# Mutating an antibody against YtxJ

A helix-borne tyrosine, ringed by heavy-chain side chains, marks the site where this antibody Fv meets the bacillithiol system redox-active protein YtxJ from Flavobacteriales. All structures and binding outcomes here come from computation, not measurement.

Target sequence: MGWFNKSSFNWTNIVSFNNLEDFMKLSYDHKLLLFKHSTRCSISSMAKNRIEVVNQSKIENCFLLDLISYREISDKIESIFQVKHESPQVLIIKDGKCIQHLSHMEINWSNIN

Starting design: VH: QVQLVQSGAEVKKPGSSVKVSCKASGGSISNFEVSWVRQAPGQGLEWMGWINAFIDKTNYAQKFQGRVIITADESSNTAYMELNSLKSEDTAVYYCAKRGFVSSSSSSPGTPGALDIWGQGTMVTVSS VL: DIVLTQTPLSLPVSLGDQASISCRSSQSLLDSDGNTNLHWYLQKPGQSPKLLIYKVSNRLSGVPDRFSGSGSGTDFTLKISRVEAEDLGVYFCSQSGKNNIYTFGAGTKLELK

Predicted complex (target, then binder):
């Protein structure tokens, strides 16, 4: 019986402005992935599933934002990283700046540098 | 459009300190890193350090570690650079500058890391 | 500790001449994300430096097309196809590397013969 390896992929949730501050601080030590997820959207769920494949992961530190619950945090992310909001969207953050972003069907490890 | 306006020129004695202000308009200073760069008369540009006001994180050039303090006050939308134990070789124009915008696509170049908006400069003269 | 070496330090020209300015880095400026963070600034007499070209070859909006940047790895060039009076001043190359540490070349003064 084979193990489904998806559950060993760990998300850290961003649910507060304090979490966003900690995320930004951590970006100065590590390359980070931020997934902006719409829980009401099948395209967003499909994109999230594509990232959750552990064997393809290029980034250890992955963060999840629920866009339905945390619109104020999503707005702040748009302003501090200067990336137009899209849903779903992945931001790659390093040294306090967004170095790459992907949206919708582009969201795949093969498109992440 | 973000603009950066600096405090006026200062004349200081050796051994004293100076604190230069950099007021942002057209955007919150918590939305970008502010760097400080100086230029001695007739010489090139020298990076001193930066602040990320959102997380209150600073990074200083090793040359200035222990003498420079960079702070920000979000309520006044102003960044500050304080240089202590002034010497005659600290006579320079001091600039604040903003780190540029992030790219807008998966492979699009932005201006990340480039200093895209500069203050007008503040002359600091250190003489006995 | 990346060192940028500009040549020449002084470049006397006549208006209408082509000008070429070299910037050489002590180590490759290609980062692990595929970016080459080499920038060019112009400081006109009595003014603050202004960003001219970012990431080797990208002109900032409003910069005339007579300016072009090129290079890779450790060797970079700024060219001005036909020098105008407004182009006079000091040109700096700069890198923005790991931990957002900045270094500048010593500058090249473009001046009339």
């Amino acid at each position: 019986m084979g193990w489904f390896n998806k559950s060993s992929f760990n998300w850290t949730n961003i649910v507060s402005f304090n979490n966003l501050e900690d995320f930004m601080k951590l970006s100065y030590d590590h390359k980070l992935l931020l997934f902006k997820h719409s829980t009401r959207c099948s395209i967003s769920s499909m994109a999230k599933n594509r990232i959750e494949v552990v064997n393809q992961s290029k980034i250890e530190n992955c963060f999840l934002l629920d866009l339905i619950s945390y619109r104020e945090i999503s707005d702040k992310i748009e302003s501090i990283f200067q990336v137009k909001h899209e849903s779903p969207q992945v931001l790659i953050i390093k040294d306090g700046k967004c170095i790459q972003h992907l949206s919708h069907m582009e969201i795949n490890w093969s498109n992440i540098n | 459009q973000v603009q950066l306006v600096q405090s006026g020129a200062e004349v200081k004695k050796p051994g004293s300190s100076v604190k230069v202000s950099c007021k942002a308009s057209g955007g919150s200073i918590s939305n970008f890193e502010v760097s400080w760069v100086r230029q001695a008369p007739g010489q090139g540009l020298e990076w001193m350090g930066w602040i990320n006001a959102f997380i209150d994180k600073t990074n200083y050039a090793q040359k200035f570690q222990g003498r420079v303090i960079i702070t920000a006050d979000e309520s006044s939308n102003t960044a500050y650079m304080e240089l202590n134990s002034l010497k005659s070789e600290d006579t320079a124009v001091y600039y604040c500058a903003k780190r540029g915008f992030v790219s807008s696509s998966s492979s699009s170049p932005g201006t990340p890391g480039a200093l895209d908006i500069w203050g007008q400069g503040t002359m600091v003269t250190v003489s006995s | 500790d990346i060192v940028l070496t500009q040549t020449p330090l002084s470049l006397p020209v006549s208006l209408g001449d082509q000008a070429s300015i070299s910037c050489r880095s002590s180590q490759s400026l290609l980062d692990s994300d595929g970016n080459t963070n080499l920038h060019w600034y112009l400081q006109k007499p009595g003014q603050s430096p202004k960003l001219l070209i970012y990431k080797v070859s990208n002109r900032l909006s409003g910069v005339p097309d007579r300016f072009s940047g090129s290079g890779s790895g450790t060797d970079f060039t700024l060219k001005i196809s036909r020098v105008e009076a407004e182009d006079l001043g000091v040109y700096f190359c700069s890198q923005s590397g790991k931990n957002n540490i900045y270094t500048f070349g010593a500058g090249t003064k473009l001046e009339l013969k």

Numbering runs sequentially along each chain. Each step mutates the current lead, initially the starting design, and is compared with it.

## Heavy-chain Ser105Asn

Should Ser105Asn be avoided? Not necessarily; it is predicted to be neutral, and the lead stands. In CDR-H3, the serine's backbone hydrogen-bonds to target His101, which the asparagine only grazes. Heavy-chain Asn52 also loses its bond to target Tyr28, so neither bond seems essential.

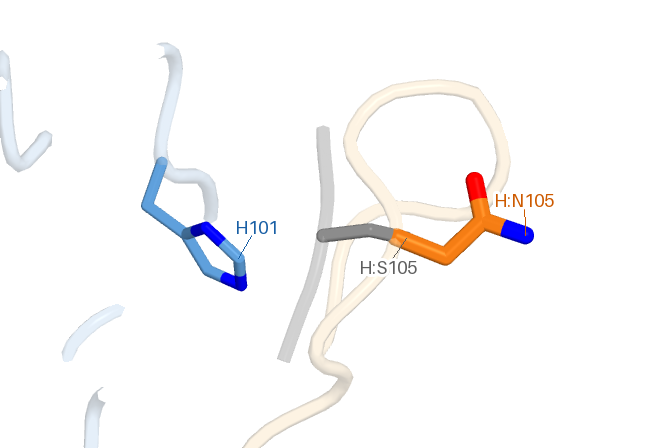
Heavy-chain Ser105Asn beside target His101, with the old side chain gray, the new one orange and target residues blue. Only one of the repeated predictions is pictured each time, with dashes for its possible hydrogen bonds; the text goes by what most predictions agree on, which may be fewer bonds.

## Heavy-chain Asn31Arg, Phe54Gln and Ser103Val

Is binding diminished with Asn31Arg, Phe54Gln and Ser103Val? Yes, sharply in the prediction, and the variant is dropped. In the lead, Asn31 (CDR-H1) hydrogen-bonds to target Lys76, and the Ser103 backbone (CDR-H3) to target His101. Phe54 (CDR-H2) rests against the target's helical Leu20, Glu21, Met24, Lys76 and Ile80.

The variant cannot be placed reliably. Polar glutamine may suit that largely greasy patch poorly, and arginine may repel Lys76, but their effects are not separable.

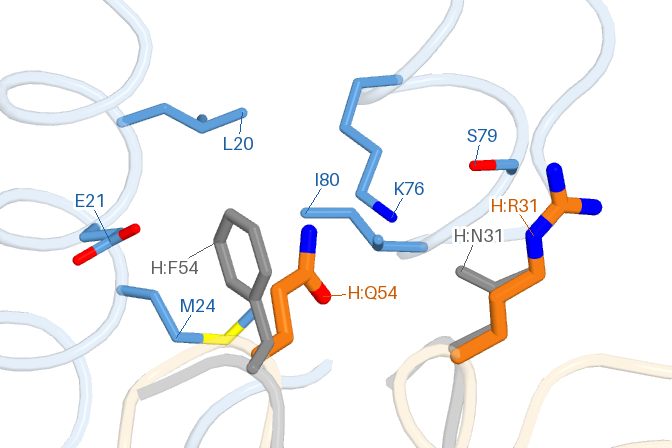
Heavy-chain Phe54Gln and Asn31Arg, laid onto the earlier pose, near target Leu20, Met24, Lys76 and Ile80.

## Heavy-chain Arg99Asp

Does Arg99Asp disrupt association? No, association is predicted to improve, and this becomes the current lead. The CDR-H3 arginine hydrogen-bonds to the target's Gly96 backbone but presses its positive charge against target Lys97. Aspartate forms a salt bridge with that lysine, and heavy-chain Glu33 gains one too. Turning repulsion into attraction likely explains the gain.

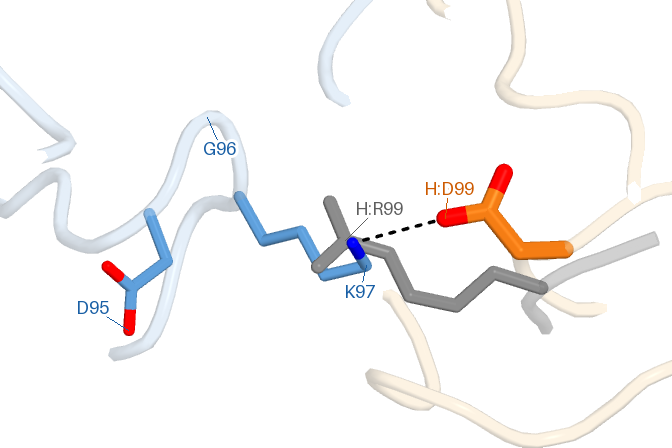
Heavy-chain Arg99Asp with target Asp95, Gly96 and Lys97.

## Heavy-chain Gly100Pro, Phe101Gly and Ser108Gly

Does combining Gly100Pro, Phe101Gly and Ser108Gly give tighter or looser binding? Far looser, by prediction, so the lead stays. Within CDR-H3, position 101 gives up its packing against target Gln82, the new proline merely brushes target Gln82 and Lys97, and position 108 remains without a lasting contact. Exchanging flexible and rigid residues may reshape the loop, though no single mutation can be blamed.

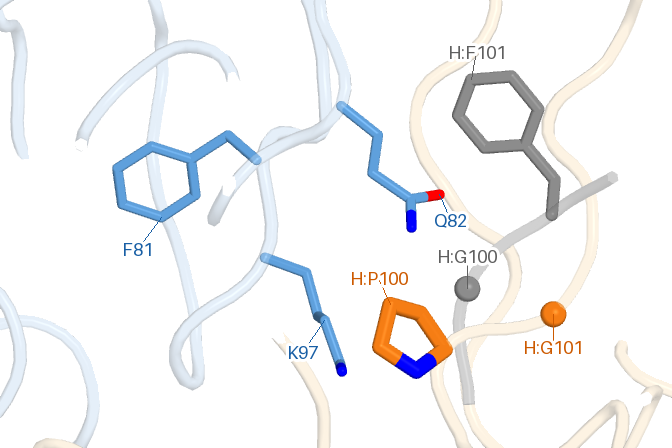
Heavy-chain Phe101Gly and Gly100Pro with target Phe81, Gln82 and Lys97.

## Heavy-chain Phe101Arg and Ser106Asp, light-chain Asn100Asp

Would you expect heavy-chain Phe101Arg and Ser106Asp with light-chain Asn100Asp to loosen the hold? Yes, the modelled hold loosens, and none is kept. Arg101 preserves the packing on target Gln82 and adds a backbone hydrogen bond, while position 106 still finds no stable partner. In CDR-L3, Asp100 puts negative charge beside target Asp95, which the asparagine only skims. That repulsion is a plausible but unisolated cause.

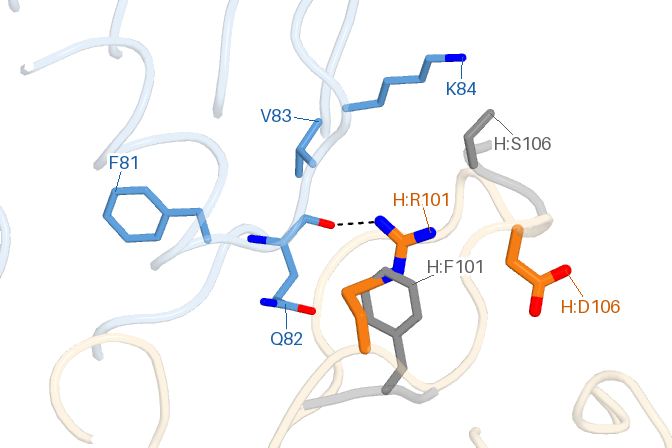
Heavy-chain Phe101Arg and Ser106Asp with target Phe81, Gln82, Val83 and Lys84.

## Heavy-chain Asp99Thr

If we swap in Asp99Thr, does the binder hold on differently? Yes, it is predicted to lose hold, so aspartate stays. Uncharged threonine forfeits the salt bridge to target Lys97 and only grazes target Gln82. The negative charge itself therefore seems valuable, beyond the removal of arginine.

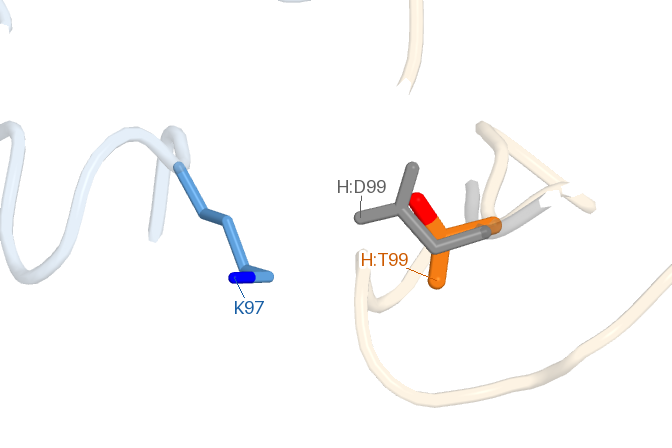
Heavy-chain Asp99Thr beside target Lys97.

## Heavy-chain Thr111Asn, light-chain Ser96Thr

Should heavy-chain Thr111Asn with light-chain Ser96Thr be avoided? No, the pair boosts predicted binding and joins the lead. Neither original residue contacts the target steadily. Asn111 in CDR-H3 now lies against target Lys97 and hydrogen-bonds, backbone to backbone, with the strand at target Cys98. Thr96 in CDR-L3 gains no contact, making Asn111 the likelier contributor, although neither is tried alone.

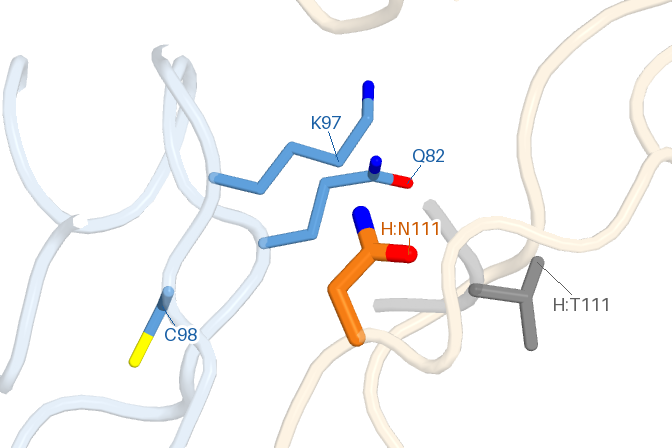
Heavy-chain Thr111Asn with target Gln82, Lys97 and Cys98.

## Heavy-chain Asn52Val

Is binding diminished in the Asn52Val variant? No, it is computed to be about the same, and the lead is unchanged. This CDR-H2 asparagine now only skims target Met24 and Tyr28. Valine nestles against the methionine, a reasonable nonpolar match that brings no evident advantage.

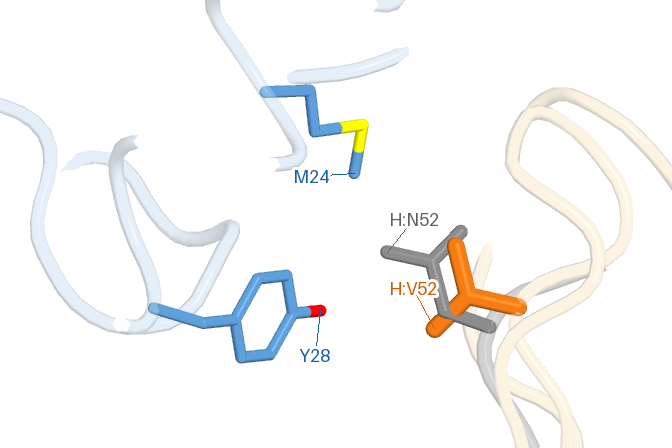
Heavy-chain Asn52Val with target Met24 and Tyr28.

## Heavy-chain Phe54Ile

Does Phe54Ile disrupt association? Yes, severely in the model, so phenylalanine stays. Its ring spans target Leu20, Glu21, Met24, Lys76 and Ile80, whereas isoleucine reaches only Ile80. Hydrophobicity alone seems insufficient: the smaller, branched side chain cannot bridge the helices as the broad ring does.

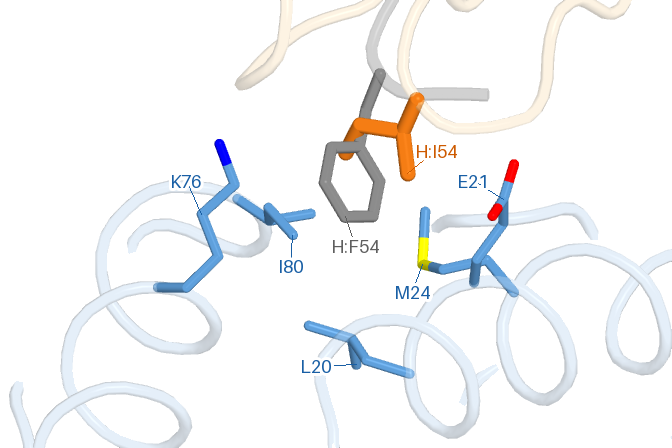
Heavy-chain Phe54Ile with target Leu20, Glu21, Met24, Lys76 and Ile80.

## Heavy-chain Asp116Glu

Does the Asp116Glu variant bind more tightly or more loosely? Neither; it is predicted to bind about as well, and is not adopted. At the base of CDR-H3, aspartate has no lasting target contact. The longer glutamate keeps the charge and just reaches target Gln82, apparently too lightly to matter.

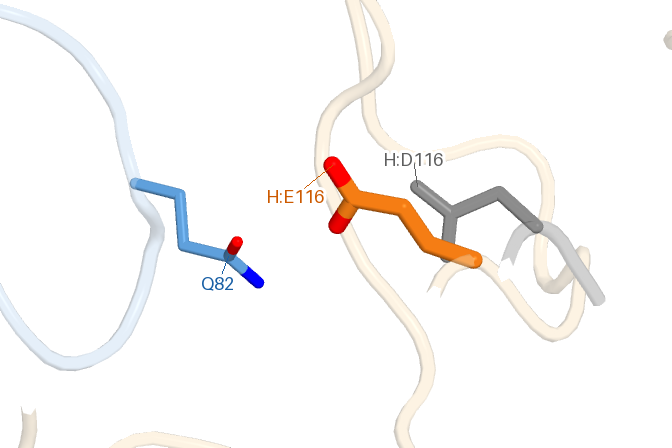
Heavy-chain Asp116Glu near target Gln82.

## Heavy-chain Phe101Gly, Ser108Gly and Pro109Ser

Would you expect Phe101Gly, Ser108Gly and Pro109Ser to loosen the hold? No, they tighten the predicted hold and give a new lead. Position 108, previously unengaged, forms a backbone-to-backbone hydrogen bond with target His101. Positions 101 and 109 touch only lightly before and after. Heavy-chain Asp99 gains a backbone bond to target Gln82, while Asn111 stops packing on target Lys97.

A more pliable CDR-H3 may fit the strand better. Both glycine mutations also appear in the unfavorable Gly100Pro combination, which casts suspicion on that proline, but Pro109Ser and the intervening lead change prevent a clean comparison.

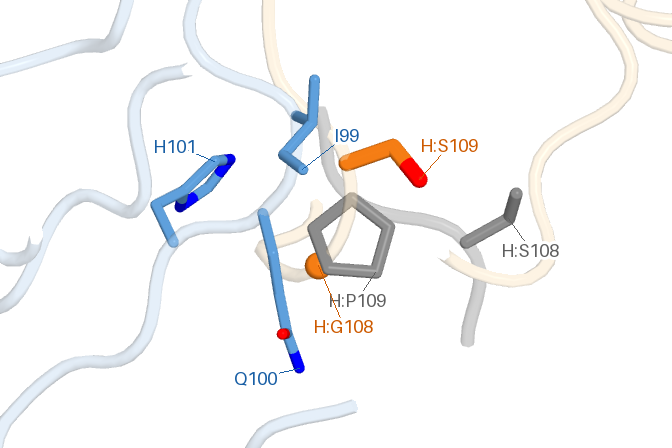
Heavy-chain Pro109Ser and Ser108Gly with target Ile99, Gln100 and His101.

## Heavy-chain Ser106Gly

If we swap in Ser106Gly, does the binder hold on differently? Not really; the prediction is much as before, and the lead stands. Serine only brushes target His101, while the glycine backbone hydrogen-bonds to target Glu86, His101 and Ser103. Heavy-chain Ser104 gains bonds to target Gln82, Lys84 and His101, and heavy-chain Asp99 loses its bond to Gln82. These contacts do not explain why no gain follows.

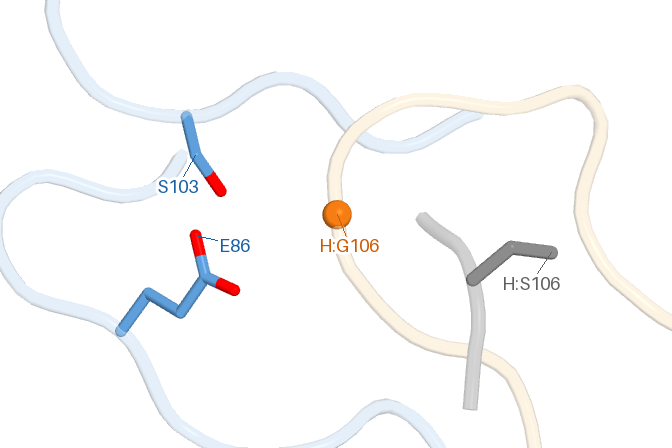
Heavy-chain Ser106Gly near target Glu86 and Ser103, with the old binder laid onto the new pose.

## Heavy-chain Phe54Ile and Gly110Tyr

Should Phe54Ile with Gly110Tyr be avoided? Yes, predicted binding drops steeply, and both are discarded. Isoleucine again retains only target Ile80. Where the CDR-H3 glycine skims the strand, tyrosine leans on target Cys98, and neighboring Asn111 loses its backbone bond there. Heavy-chain Asp99 trades its Gln82 bond for packing on target Lys97. Phe54Ile could account for the drop by itself, leaving the tyrosine's effect uncertain.

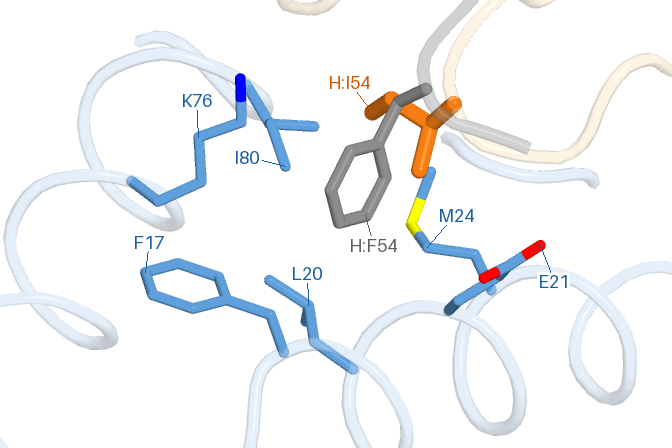
Heavy-chain Phe54Ile with target Phe17, Leu20, Glu21, Met24, Lys76 and Ile80.

## Light-chain Asn100Tyr

Is binding diminished in the Asn100Tyr variant? No, modelled binding is about level, and the lead stays. The CDR-L3 asparagine hydrogen-bonds to the target's Asp95 backbone and rests on Lys97; tyrosine packs against both. Light-chain Asn99 and heavy-chain Asp99 also lose their backbone bonds, so added packing may simply offset lost hydrogen bonding.

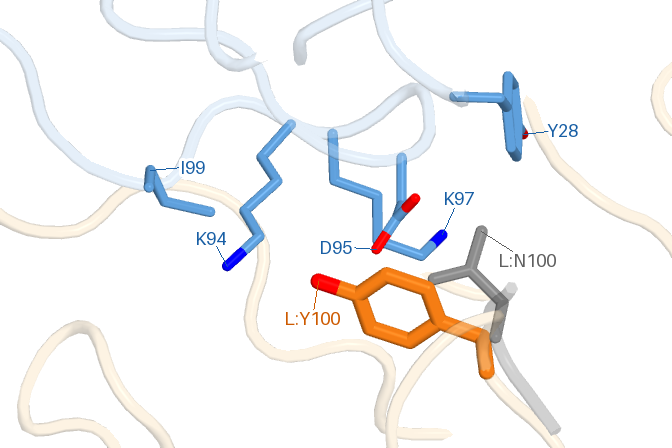
Light-chain Asn100Tyr with target Tyr28, Lys94, Asp95, Lys97 and Ile99.

## Light-chain Asp33Gly

Does Asp33Gly disrupt association? No, it is predicted to be essentially unaffected, and the mutation is not kept. The CDR-L1 aspartate forms salt bridges with target Lys31 and Lys94 and packs against Ile99. Glycine instead makes a backbone bond to target Asn113. Light-chain Asn35 gains a bond to the target's Ile99 backbone, while light-chain Asn99 loses its bond to target Asp95. The new bonds may compensate, or those salt bridges may contribute little.

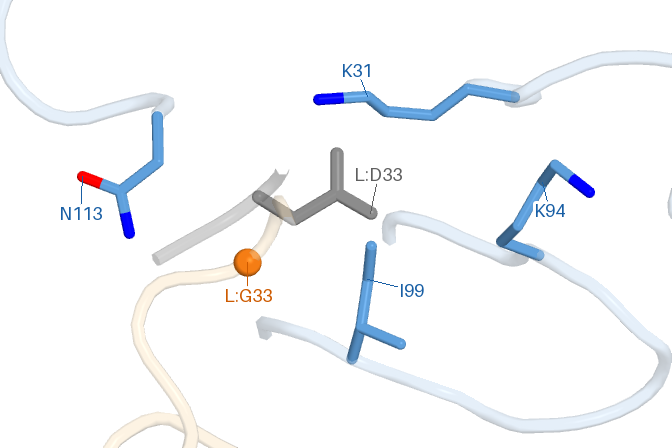
Light-chain Asp33Gly with target Lys31, Lys94, Ile99 and Asn113.

## The overall best design

The best design carries heavy-chain Arg99Asp, Phe101Gly, Ser108Gly, Pro109Ser and Thr111Asn, plus light-chain Ser96Thr. It is predicted to bind far better than the start, with a confidently modelled interface.

Its sequence: VH: QVQLVQSGAEVKKPGSSVKVSCKASGGSISNFEVSWVRQAPGQGLEWMGWINAFIDKTNYAQKFQGRVIITADESSNTAYMELNSLKSEDTAVYYCAKDGGVSSSSSGSGNPGALDIWGQGTMVTVSS VL: DIVLTQTPLSLPVSLGDQASISCRSSQSLLDSDGNTNLHWYLQKPGQSPKLLIYKVSNRLSGVPDRFSGSGSGTDFTLKISRVEAEDLGVYFCSQTGKNNIYTFGAGTKLELK

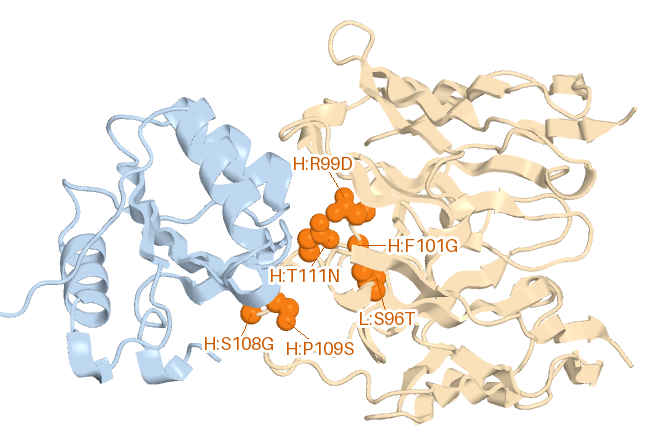
The whole complex, target pale blue and binder pale orange, with side chains that differ from the start as orange spheres.

## What YtxJ wants from a binder

The predictions favor a broad aromatic ring at heavy-chain 54, across the helical patch around target Leu20, Met24 and Ile80. They favor an acid at heavy-chain 99, joining Glu33 against target Lys97. They also favor a CDR-H3 whose backbone bonds to target Cys98 and His101, here through Asn111 and Gly108, both introduced in combinations.

Heavy-chain Trp50, Ile55 and Lys57 cover target Tyr28, and Ser30 and Asn31 bond to target Lys76, though none is tested alone. Heavy-chain 52, 105, 106 and 116 and light-chain 33 and 100 each tolerate the single substitution tried.

The predictions argue against shrinking heavy-chain Phe54 or placing a positive or neutral residue at heavy-chain 99. More tentatively, they disfavor proline at heavy-chain 100 and an acid at light-chain 100, beside target Asp95.